# Designing a minibinder for a DUF569 domain-containing protein

The target was a DUF569 domain-containing protein from Lamiales.

Target sequence: MDIFLKAKTIRLISHKDKYLKAEEDRVTISLSRDGSAKNTIWIVEFVEGKDCIQLKSCFGTYLTASSLPFLPGVTGKKVIQTWPSQCDSATEWEPLRDGMQVRMRSLWGNFLRPNGGLPPWRNSITHDVPHRRKTHDKLLWDVEVVEKCPDRRRPKSTSVSPSMDSQQHDNIRRVLLNNKIDQRFAKMKCCWYPKACMRF

Starting minibinder sequence: NIKEIVKKFIELLRKRLADMDDDAEEQLEEIERNFTQDEELYDEFMEVMEEMLEAIEKDPKERELAKIMREMMKALEKEKNQ

Predicted starting complex, target first:
Amino acid sequence: MDIFLKAKTIRLISHKDKYLKAEEDRVTISLSRDGSAKNTIWIVEFVEGKDCIQLKSCFGTYLTASSLPFLPGVTGKKVIQTWPSQCDSATEWEPLRDGMQVRMRSLWGNFLRPNGGLPPWRNSITHDVPHRRKTHDKLLWDVEVVEKCPDRRRPKSTSVSPSMDSQQHDNIRRVLLNNKIDQRFAKMKCCWYPKACMRF
Amino acid sequence: NIKEIVKKFIELLRKRLADMDDDAEEQLEEIERNFTQDEELYDEFMEVMEEMLEAIEKDPKERELAKIMREMMKALEKEKNQ
């Protein structure tokens, strides 16, 4: 979370040096080696009361973990862009830091995965479960800060956001954190009602 | 026999795909594993192959592979309809 606190806009870069891109059709998400295009820029929005962000494209659409299978007989599901909707948790992604890189987890426990290999996988984006050691490394993204945001939260402050500071310190304890993250995810599901629905 | 058909397409792709890498191998293994077990999955397998072929046809480097795949799919459809 801390890497995103100072970022207004970002690019996400895969392990193959490809950029997460929103296609002009306003539905498709893909990968591109062109790191200068505006449709590889994502606006970071924090979800109040959660350790999640939403990523908004230059079109105003959101990165979305859909329930649609990528292909028959494969485990991956489509990652798409969707227009804003009230109470849509499919657009909420939990960043899990690993050194200077992050994995992006949907509320359903799947990870944002850049695909290579065969067409139609090549340059596609899915969300999928981590099955193997090699798959874990393929789920790591570099974060390029494109536009900085004034930091309203001081890193050394006695601020009311110790969870963000503790997430910054928890990188060393990532093995034990997997069990704690699973417990936090379960608690989030149990208490998950959209704030708009809860208020008034 | 769907097992032999699936293995034929997998072998063609391994042999002829210009940019074969470890991601492509993983994807081919997943297809082979999932489609060799049940004759009822033949239509689904052919849908996956058609989607792959349509994408391959768009790549100039893969025109010969696309031609071979199209001929194989046409021959299989002829056999099924007999």
């Amino acid at each position: 979370m801390d890497i995103f606190l100072k970022a207004k806009t970002i690019r996400l870069i895969s392990h193959k040096d490809k950029y997460l891109k929103a296609e002009e059709d306003r539905v498709t998400i893909s990968l591109s080696r062109d790191g200068s295009a505006k449709n590889t820029i994502w606006i970071v929005e924090f979800v109040e009361g959660k350790d999640c962000i939403q990523l908004k494209s230059c079109f105003g659409t959101y990165l979305t973990a859909s329930s649609l299978p990528f292909l028959p007989g494969v485990t991956g599901k489509k990652v798409i862009q969707t227009w804003p909707s009230q109470c849509d948790s499919a657009t909420e992604w939990e960043p899990l830091r690993d050194g200077m890189q992050v994995r992006m987890r949907s509320l359903w426990g799947n990870f944002l995965r850049p695909n290579g290999g065969l067409p139609p996988w090549r340059n596609s984006i899915t969300h999928d479960v981590p099955h193997r050691r090699k798959t874990h490394d393929k789920l790591l993204w570099d974060v390029e800060v494109v536009e900085k945001c004034p930091d309203r939260r001081r890193p050394k402050s006695t601020s009311v956001s110790p969870s963000m500071d503790s997430q910054q310190h928890d990188n060393i304890r990532r093995v034990l954190l997997n069990n704690k993250i699973d417990q936090r995810f379960a608690k989030m599901k149990c208490c998950w009602y959209p704030k708009a629905c809860m208020r008034f | 026999n769907i097992k032999e058909i699936v293995k034929k397409f997998i072998e063609l792709l391994r042999k002829r795909l210009a940019d074969m890498d470890d991601d492509a191998e993983e994807q081919l293994e997943e297809i082979e594993r999932n489609f060799t077990q049940d004759e009822e999955l033949y239509d689904e397998f052919m849908e996956v192959m058609e989607e792959m072929l349509e994408a391959i046809e768009k790549d100039p480097k893969e025109r010969e592979l696309a031609k071979i795949m199209r001929e194989m799919m046409k021959a299989l459809e002829k056999e099924k309809n007999q």

All structures and effects on binding described here were computed, not measured, with each outcome reflecting how a prediction of the complex rated the interface.

## Trial 1: Asp21Gln and Val48Tyr

In the starting binder, Asp21 formed a salt bridge from a loop to the target's Lys16, and Val48 in helix 3 rested on the target's Pro72. Changing them to glutamine and tyrosine gave a poorer predicted binder, so the starting design remained the current lead. Gln21 still touched Lys16 but had no charge to pair with it, while Tyr48 lay against the target's Leu71 and Pro120 in a shifted pose. The bulky ring may have displaced the binder, though either mutation could be responsible.

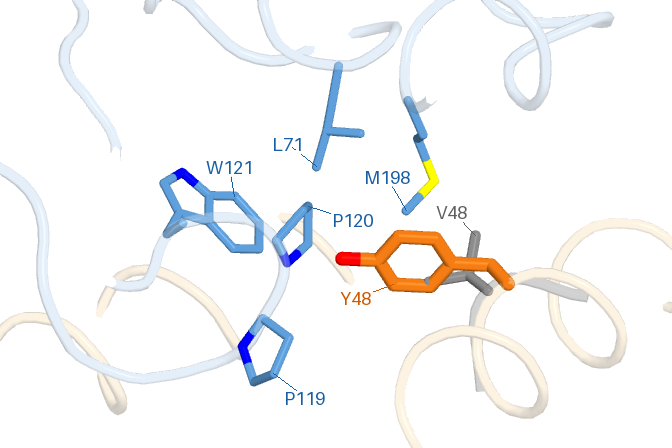
Val48Tyr near the target's Leu71, Pro119, Pro120 and Trp121, with the old side chain gray, the new one orange and target residues blue. The close-ups each come from a single predicted structure, whose polar contacts are dashed; the text counts only contacts that most of the models share.

## Trial 2: Glu62Tyr and Ala75Glu

Neither the binder's loop residue Glu62 nor Ala75 in helix 4 had a lasting contact with the target. With tyrosine and glutamate in their places, the variant was a comparable predicted binder and was not kept. Tyr62 hydrogen-bonded to the target's Arg122 and Glu75 stayed clear of the interface, so an extra bond brought no evident benefit.

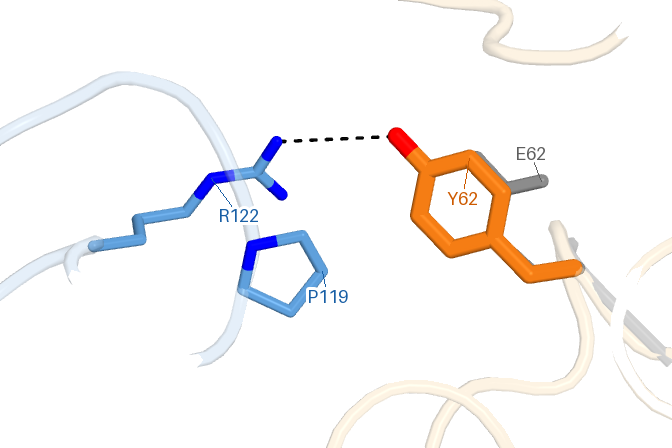
Glu62Tyr beside the target's Pro119 and Arg122.

## Trial 3: Leu17Glu and Arg33Glu

Glutamate replaced both the binder's Leu17, a loop residue touching the target's Leu118, and Arg33 in helix 2, which had no regular partner. The result was a far poorer predicted binder that could not be placed reliably on the target. A carboxylate beside a hydrophobic leucine is a plausible cause, although the charge reversal at position 33 may have contributed.

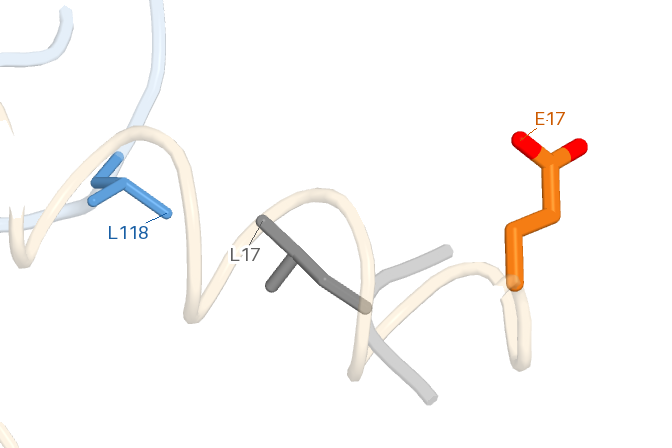
Leu17Glu overlaid on the earlier pose, next to the target's Leu118.

## Trial 4: Leu13Met and Leu17Phe

The binder's Leu13, in helix 1 and off the interface, became methionine, and Leu17, against the target's Leu118, became phenylalanine. This variant was a better predicted binder and became the current lead, carrying both mutations forward.

Met13 stayed off the interface, while Phe17 reached the target's Pro119 as well as Leu118. The binder's Asp23 also gained a hydrogen bond to the backbone of target Gly116, and its Glu47 met target Pro72. Aromatic rings sit well against proline, which may have helped, but neither mutation was tested alone.

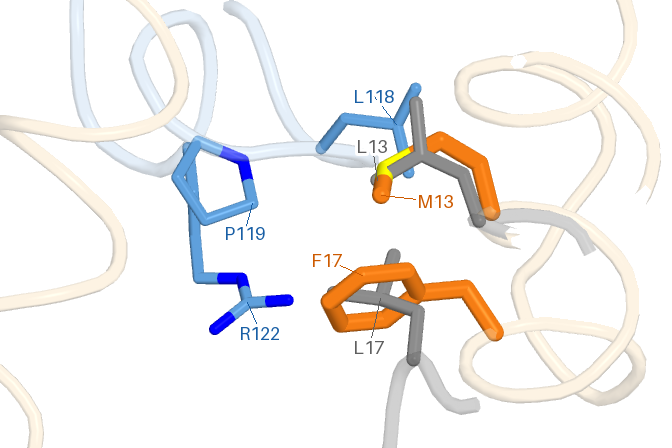
Leu17Phe and Leu13Met with the target's Leu118, Pro119 and Arg122.

## Trial 5: Arg16Tyr, Glu51Ile and Met52Leu

In the current lead, Arg16 of helix 1 had no stable target contact. In helix 3, Glu51 touched the target's Leu71, and Met52 spanned its Leu118, Pro120 and Trp121. Mutating all three produced a poorer predicted binder, which was dropped. It adopted a different pose, with Tyr16 on the target's Trp121 and both Ile51 and Leu52 out of contact. Flexible methionine may fit this hydrophobic patch in a way that branched leucine cannot.

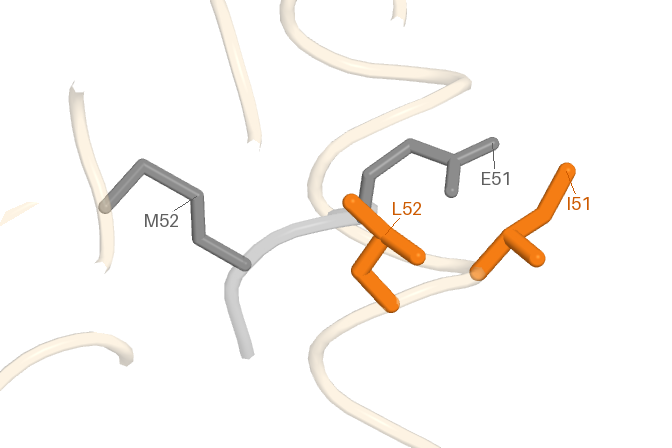
Met52Leu and Glu51Ile, with no target residue near enough to draw.

## Trial 6: Phe17Leu and Glu44Ala

The binder's Phe17, lying on the target's Leu118 and Pro119, went back to leucine, and Glu44 in helix 3, which only grazed target Pro72, became alanine. A poorer predicted binder resulted, and the current lead stood. The pose moved, with Leu17 touching only Leu118 and Ala44 still grazing Pro72. This suggested that phenylalanine suited this background better than leucine, although Glu44Ala clouded the comparison.

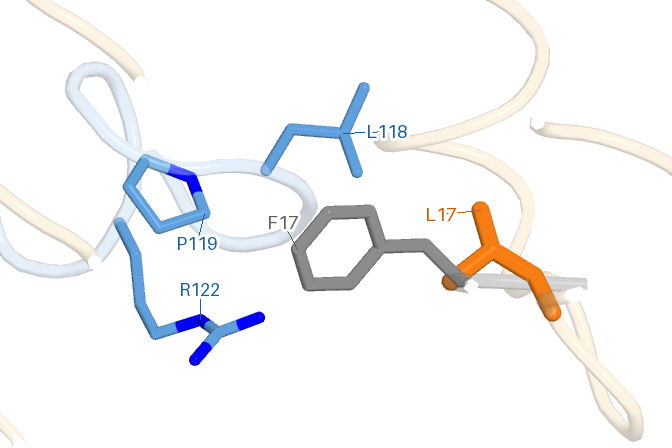
Phe17Leu near the target's Leu118, Pro119 and Arg122.

## Trial 7: Leu28Ala, Phe35Asp and Asp43Gln

In the binder's helix 2, Leu28 pressed against the target's Leu118, and Phe35 brushed its Pro72 and Gly73. Asp43 in helix 3 had no target partner. The triple mutant was a much poorer predicted binder and was set aside. None of the new side chains held a target contact, and the binder shifted so that its Ile10 and Met20 met Leu118. Removing two large hydrophobic side chains probably disturbed the interface, and perhaps the binder's own core.

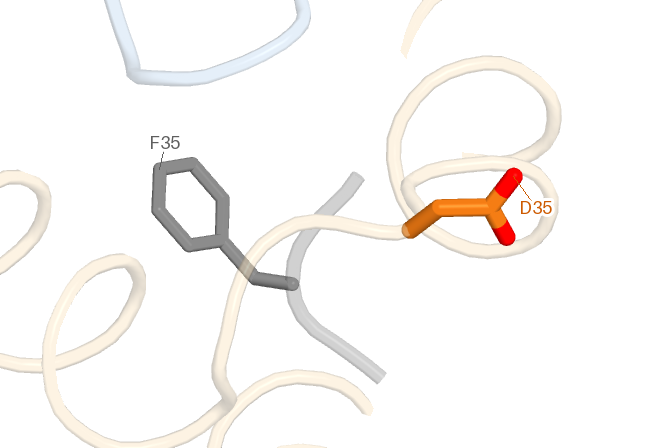
Phe35Asp, with no target residue within drawing range.

## Trial 8: Glu25Met, Glu26Asn and Glu44Gln

These mutations removed three negative charges from the binder. In helix 2, Glu25 had paired with the target's Lys134, while Glu26 had paired with its Arg113, hydrogen-bonded to Thr135 and touched Arg132. Glu44 had only skimmed target Pro72. The variant was a far poorer predicted binder, with no dependable pose. This part of the target is rich in positive charge, so the loss of complementary carboxylates is a likely explanation.

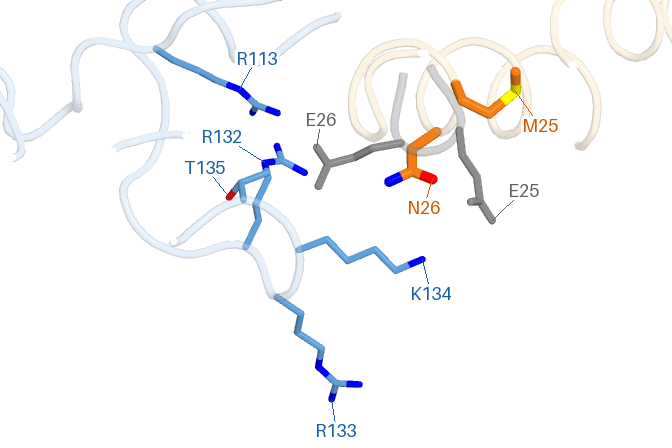
Glu26Asn and Glu25Met with the target's Arg113, Arg132, Lys134 and Thr135.

## Trial 9: Glu30Ala, Met52Phe and Ile56Val

The binder's Glu30, in helix 2, touched the target's Val74, hydrogen-bonded to the Thr75 backbone and formed a salt bridge with Arg132. In helix 3, Met52 covered the target's Leu118, Pro120 and Trp121, and Ile56 met its Pro119. Together, the three substitutions made a poorer predicted binder and were not retained.

In a shifted pose, Ala30 hardly reached Val74, Phe52 lay on Pro119 and Pro120, and Val56 kept its contact. The binder's Asn34 also lost its hydrogen bond to the backbone of target Gly73. Alanine cannot make glutamate's polar interactions, which may account for part of the decline.

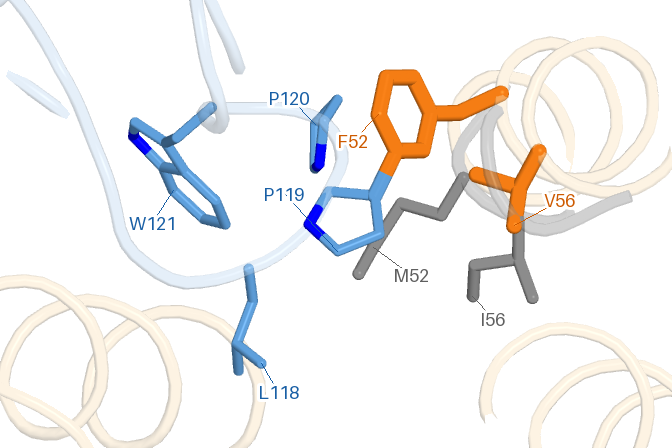
Met52Phe and Ile56Val by the target's Leu118, Pro119, Pro120 and Trp121.

## Trial 10: Leu28Ala and Glu44Leu

The binder's Leu28, against the target's Leu118, was shortened to alanine, and Glu44, at the fringe of target Pro72, became leucine. This too was a far poorer predicted binder. The pose shifted, leaving Ala28 scarcely touching Leu118 and bringing Leu44 onto the target's Trp192 and Tyr193. Two large setbacks now shared Leu28Ala, suggesting that alanine was too small for this site.

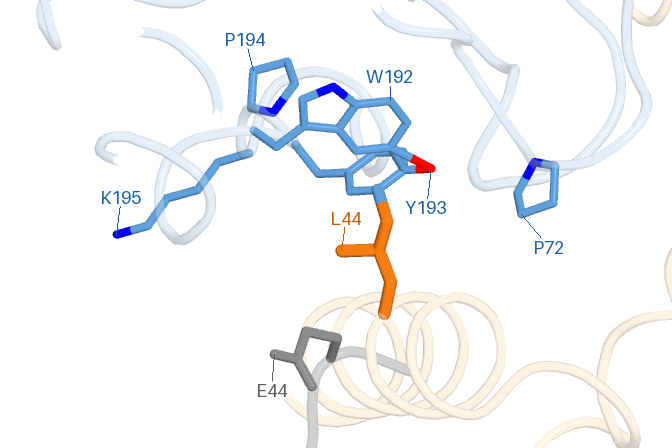
Glu44Leu with the target's Pro72, Trp192 and Tyr193.

## Trial 11: Glu25Gly and Gln27Val

The binder's Glu25 paired with the target's Lys134. Gln27, also in helix 2, hydrogen-bonded to the backbone of target Gly116 and Leu118 and leaned on Trp121. Glycine and valine here yielded a much poorer predicted binder whose position was uncertain. Valine's side chain cannot make those hydrogen bonds, and glycine both removes a charge and tends to destabilize helices, so either could have mattered.

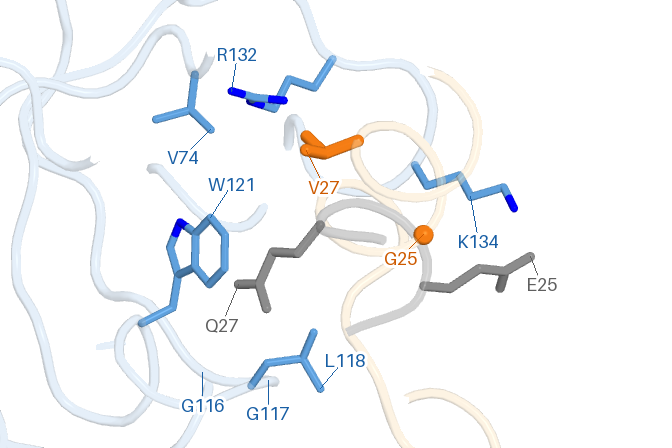
Gln27Val and Glu25Gly overlaid on the earlier pose, near the target's Gly116, Leu118, Trp121 and Lys134.

## Trial 12: Asp21Val, Leu28Tyr and Arg33Lys

Before these mutations, the binder's Asp21 paired with the target's Lys16, Leu28 sat on target Leu118, and Arg33 had no consistent contact. The new design was a far poorer predicted binder and found no convincing pose. Tyrosine may have been too bulky at position 28, implying a need for the right shape as well as hydrophobicity, though the other two changes cannot be excluded.

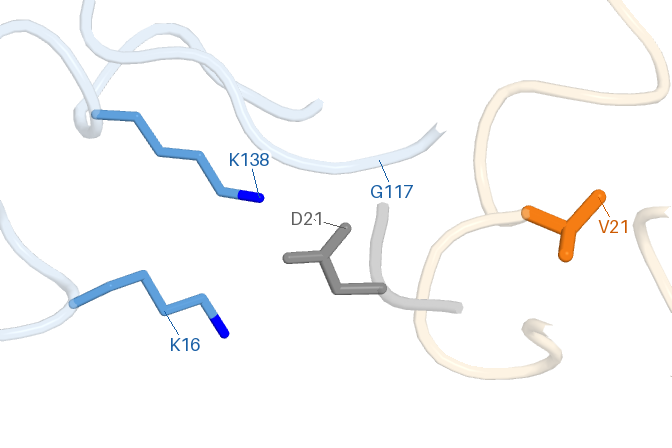
Asp21Val overlaid on the earlier pose, with the target's Lys16, Gly117 and Lys138.

## Trial 13: Asp23Glu, Leu28Asp and Leu41Ile

In helix 2, the binder's Asp23 bonded to the backbone of target Gly116 and formed a salt bridge with Lys138, while Leu28 contacted target Leu118. The binder's Leu41 lay in a loop off the interface. Replacing them gave a much poorer predicted binder with no trustworthy placement. Two of the changes were conservative, making the charge introduced beside Leu118 the likeliest cause.

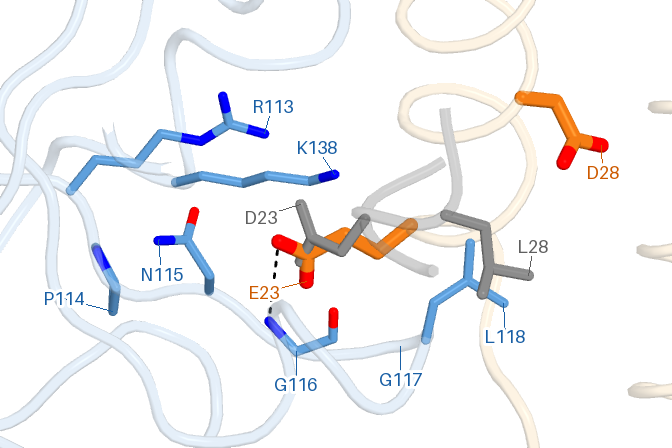
Asp23Glu and Leu28Asp near the target's Gly116, Leu118 and Lys138.

## Trial 14: Glu40Lys, Leu41Ile and Met52Phe

The binder's loop residues Glu40 and Leu41 made no sustained target contact, whereas Met52 touched the target's Leu118, Pro120 and Trp121. The variant was a poorer predicted binder, leaving the current lead unchanged. Lys40 and Ile41 stayed off the interface, and Phe52 kept all three of methionine's partners. A few contacts came and went elsewhere, without clearly explaining the decline.

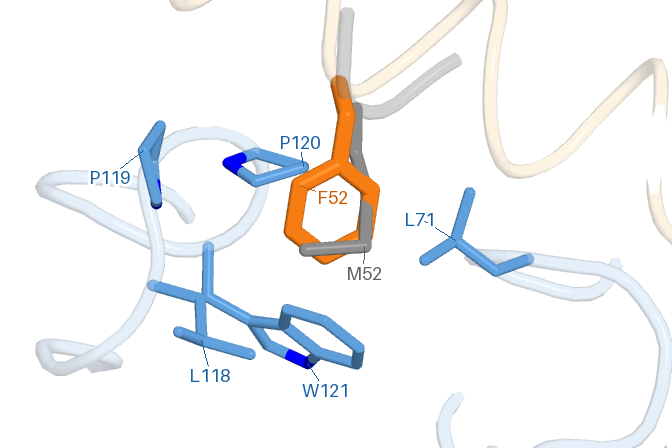
Met52Phe with the target's Leu118, Pro120 and Trp121.

## Trial 15: Gln27Lys, Leu28Lys and Glu40Asn

Lysines replaced the binder's Gln27, which bonded to the target backbone at Gly116 and Leu118, and Leu28, which rested on Leu118. Glu40, off the interface, became asparagine. What emerged was a far poorer predicted binder without a credible pose. Two positive charges were probably ill suited to a hydrophobic loop flanked by the target's own arginines.

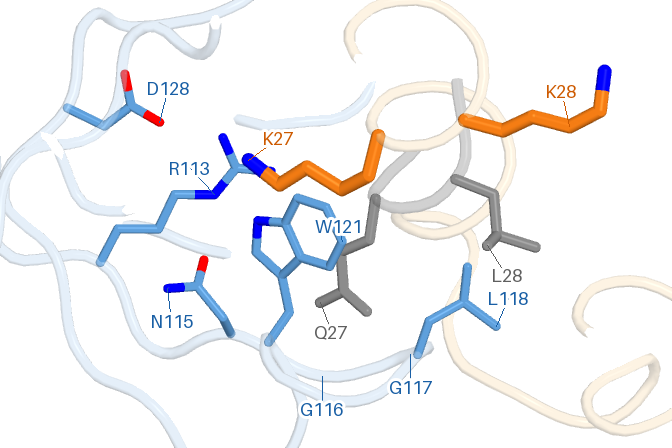
Gln27Lys and Leu28Lys near the target's Arg113, Gly116, Leu118 and Trp121.

## Trial 16: Phe17Ala, Ile68Glu and Lys74Glu

The binder's Phe17, on the target's Leu118 and Pro119, became alanine. Its Ile68 and Lys74, both in helix 4 without regular target contacts, became glutamate. This variant was a far better predicted binder and took over as the current lead.

Ala17 only brushed Leu118, and neither new glutamate engaged the target. The binder's Glu26 gained a salt bridge to target Lys138, and its Asp59 and Glu62 settled against target Pro119. Meanwhile, Asp21 lost its pairing with target Lys16, and Asp23 its bond to target Gly116. A smaller residue 17 may have let the binder reseat, or added negative charge may have suited the basic target surface. The contacts did not settle this, but a large side chain at position 17 was evidently not required.

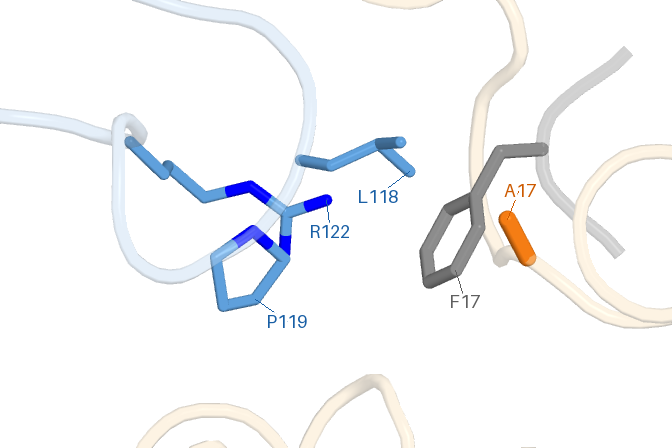
Phe17Ala with the target's Leu118, Pro119 and Arg122.

## The best design and what the target wants

The design from trial 16 was the best overall, a far better predicted binder than the start, with a confidently modelled interface. It carried Leu13Met, Leu17Ala, Ile68Glu and Lys74Glu.

Final sequence: NIKEIVKKFIELMRKRAADMDDDAEEQLEEIERNFTQDEELYDEFMEVMEEMLEAIEKDPKERELAKEMREMMEALEKEKNQ

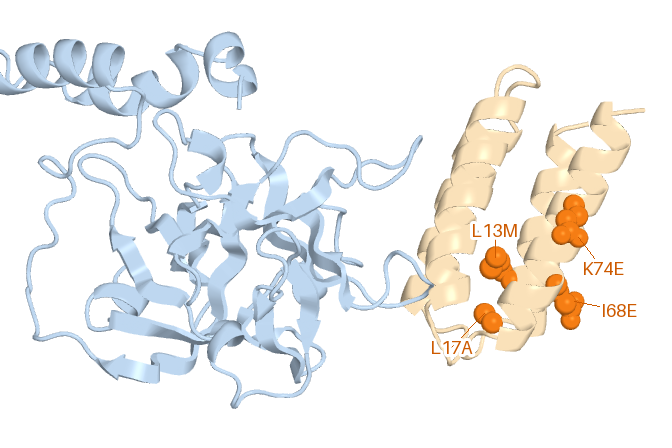
The final complex, with the target pale blue, the binder pale orange and side chains that differ from the start as orange spheres.

Because mutations always came in groups, preferences at single positions remain inferences. The predictions favor a close hydrophobic fit around the target's loop from Leu118 to Trp121, supplied by the binder's Ala24, Leu28, Ile31, Met52, Ala55 and Ile56. Every variant replacing Leu28 was a far poorer predicted binder, and every one replacing Met52 a poorer one. Position 17 accommodated leucine, phenylalanine or alanine, with alanine in the best design.

Around that patch, the predictions favor polar side chains that reach the target's backbone: the binder's Gln27 to Gly116 and Leu118, Glu30 to Thr75, and Asn34 to Gly73. They also favor acidic residues facing its basic ones, with the binder's Asp23 and Glu26 at Lys138, Glu26 at Arg113, and Asp59 and Glu62 at Arg122. Helix 3 completes the interface by covering the target's Leu71 and Pro72, with compact Val48 against the proline.

The predictions argue against placing charges at binder positions 17 and 28 beside the target's Leu118, shrinking or enlarging Leu28, swapping out Met52, giving up Gln27's hydrogen bonds, or stripping the acidic residues from helix 2.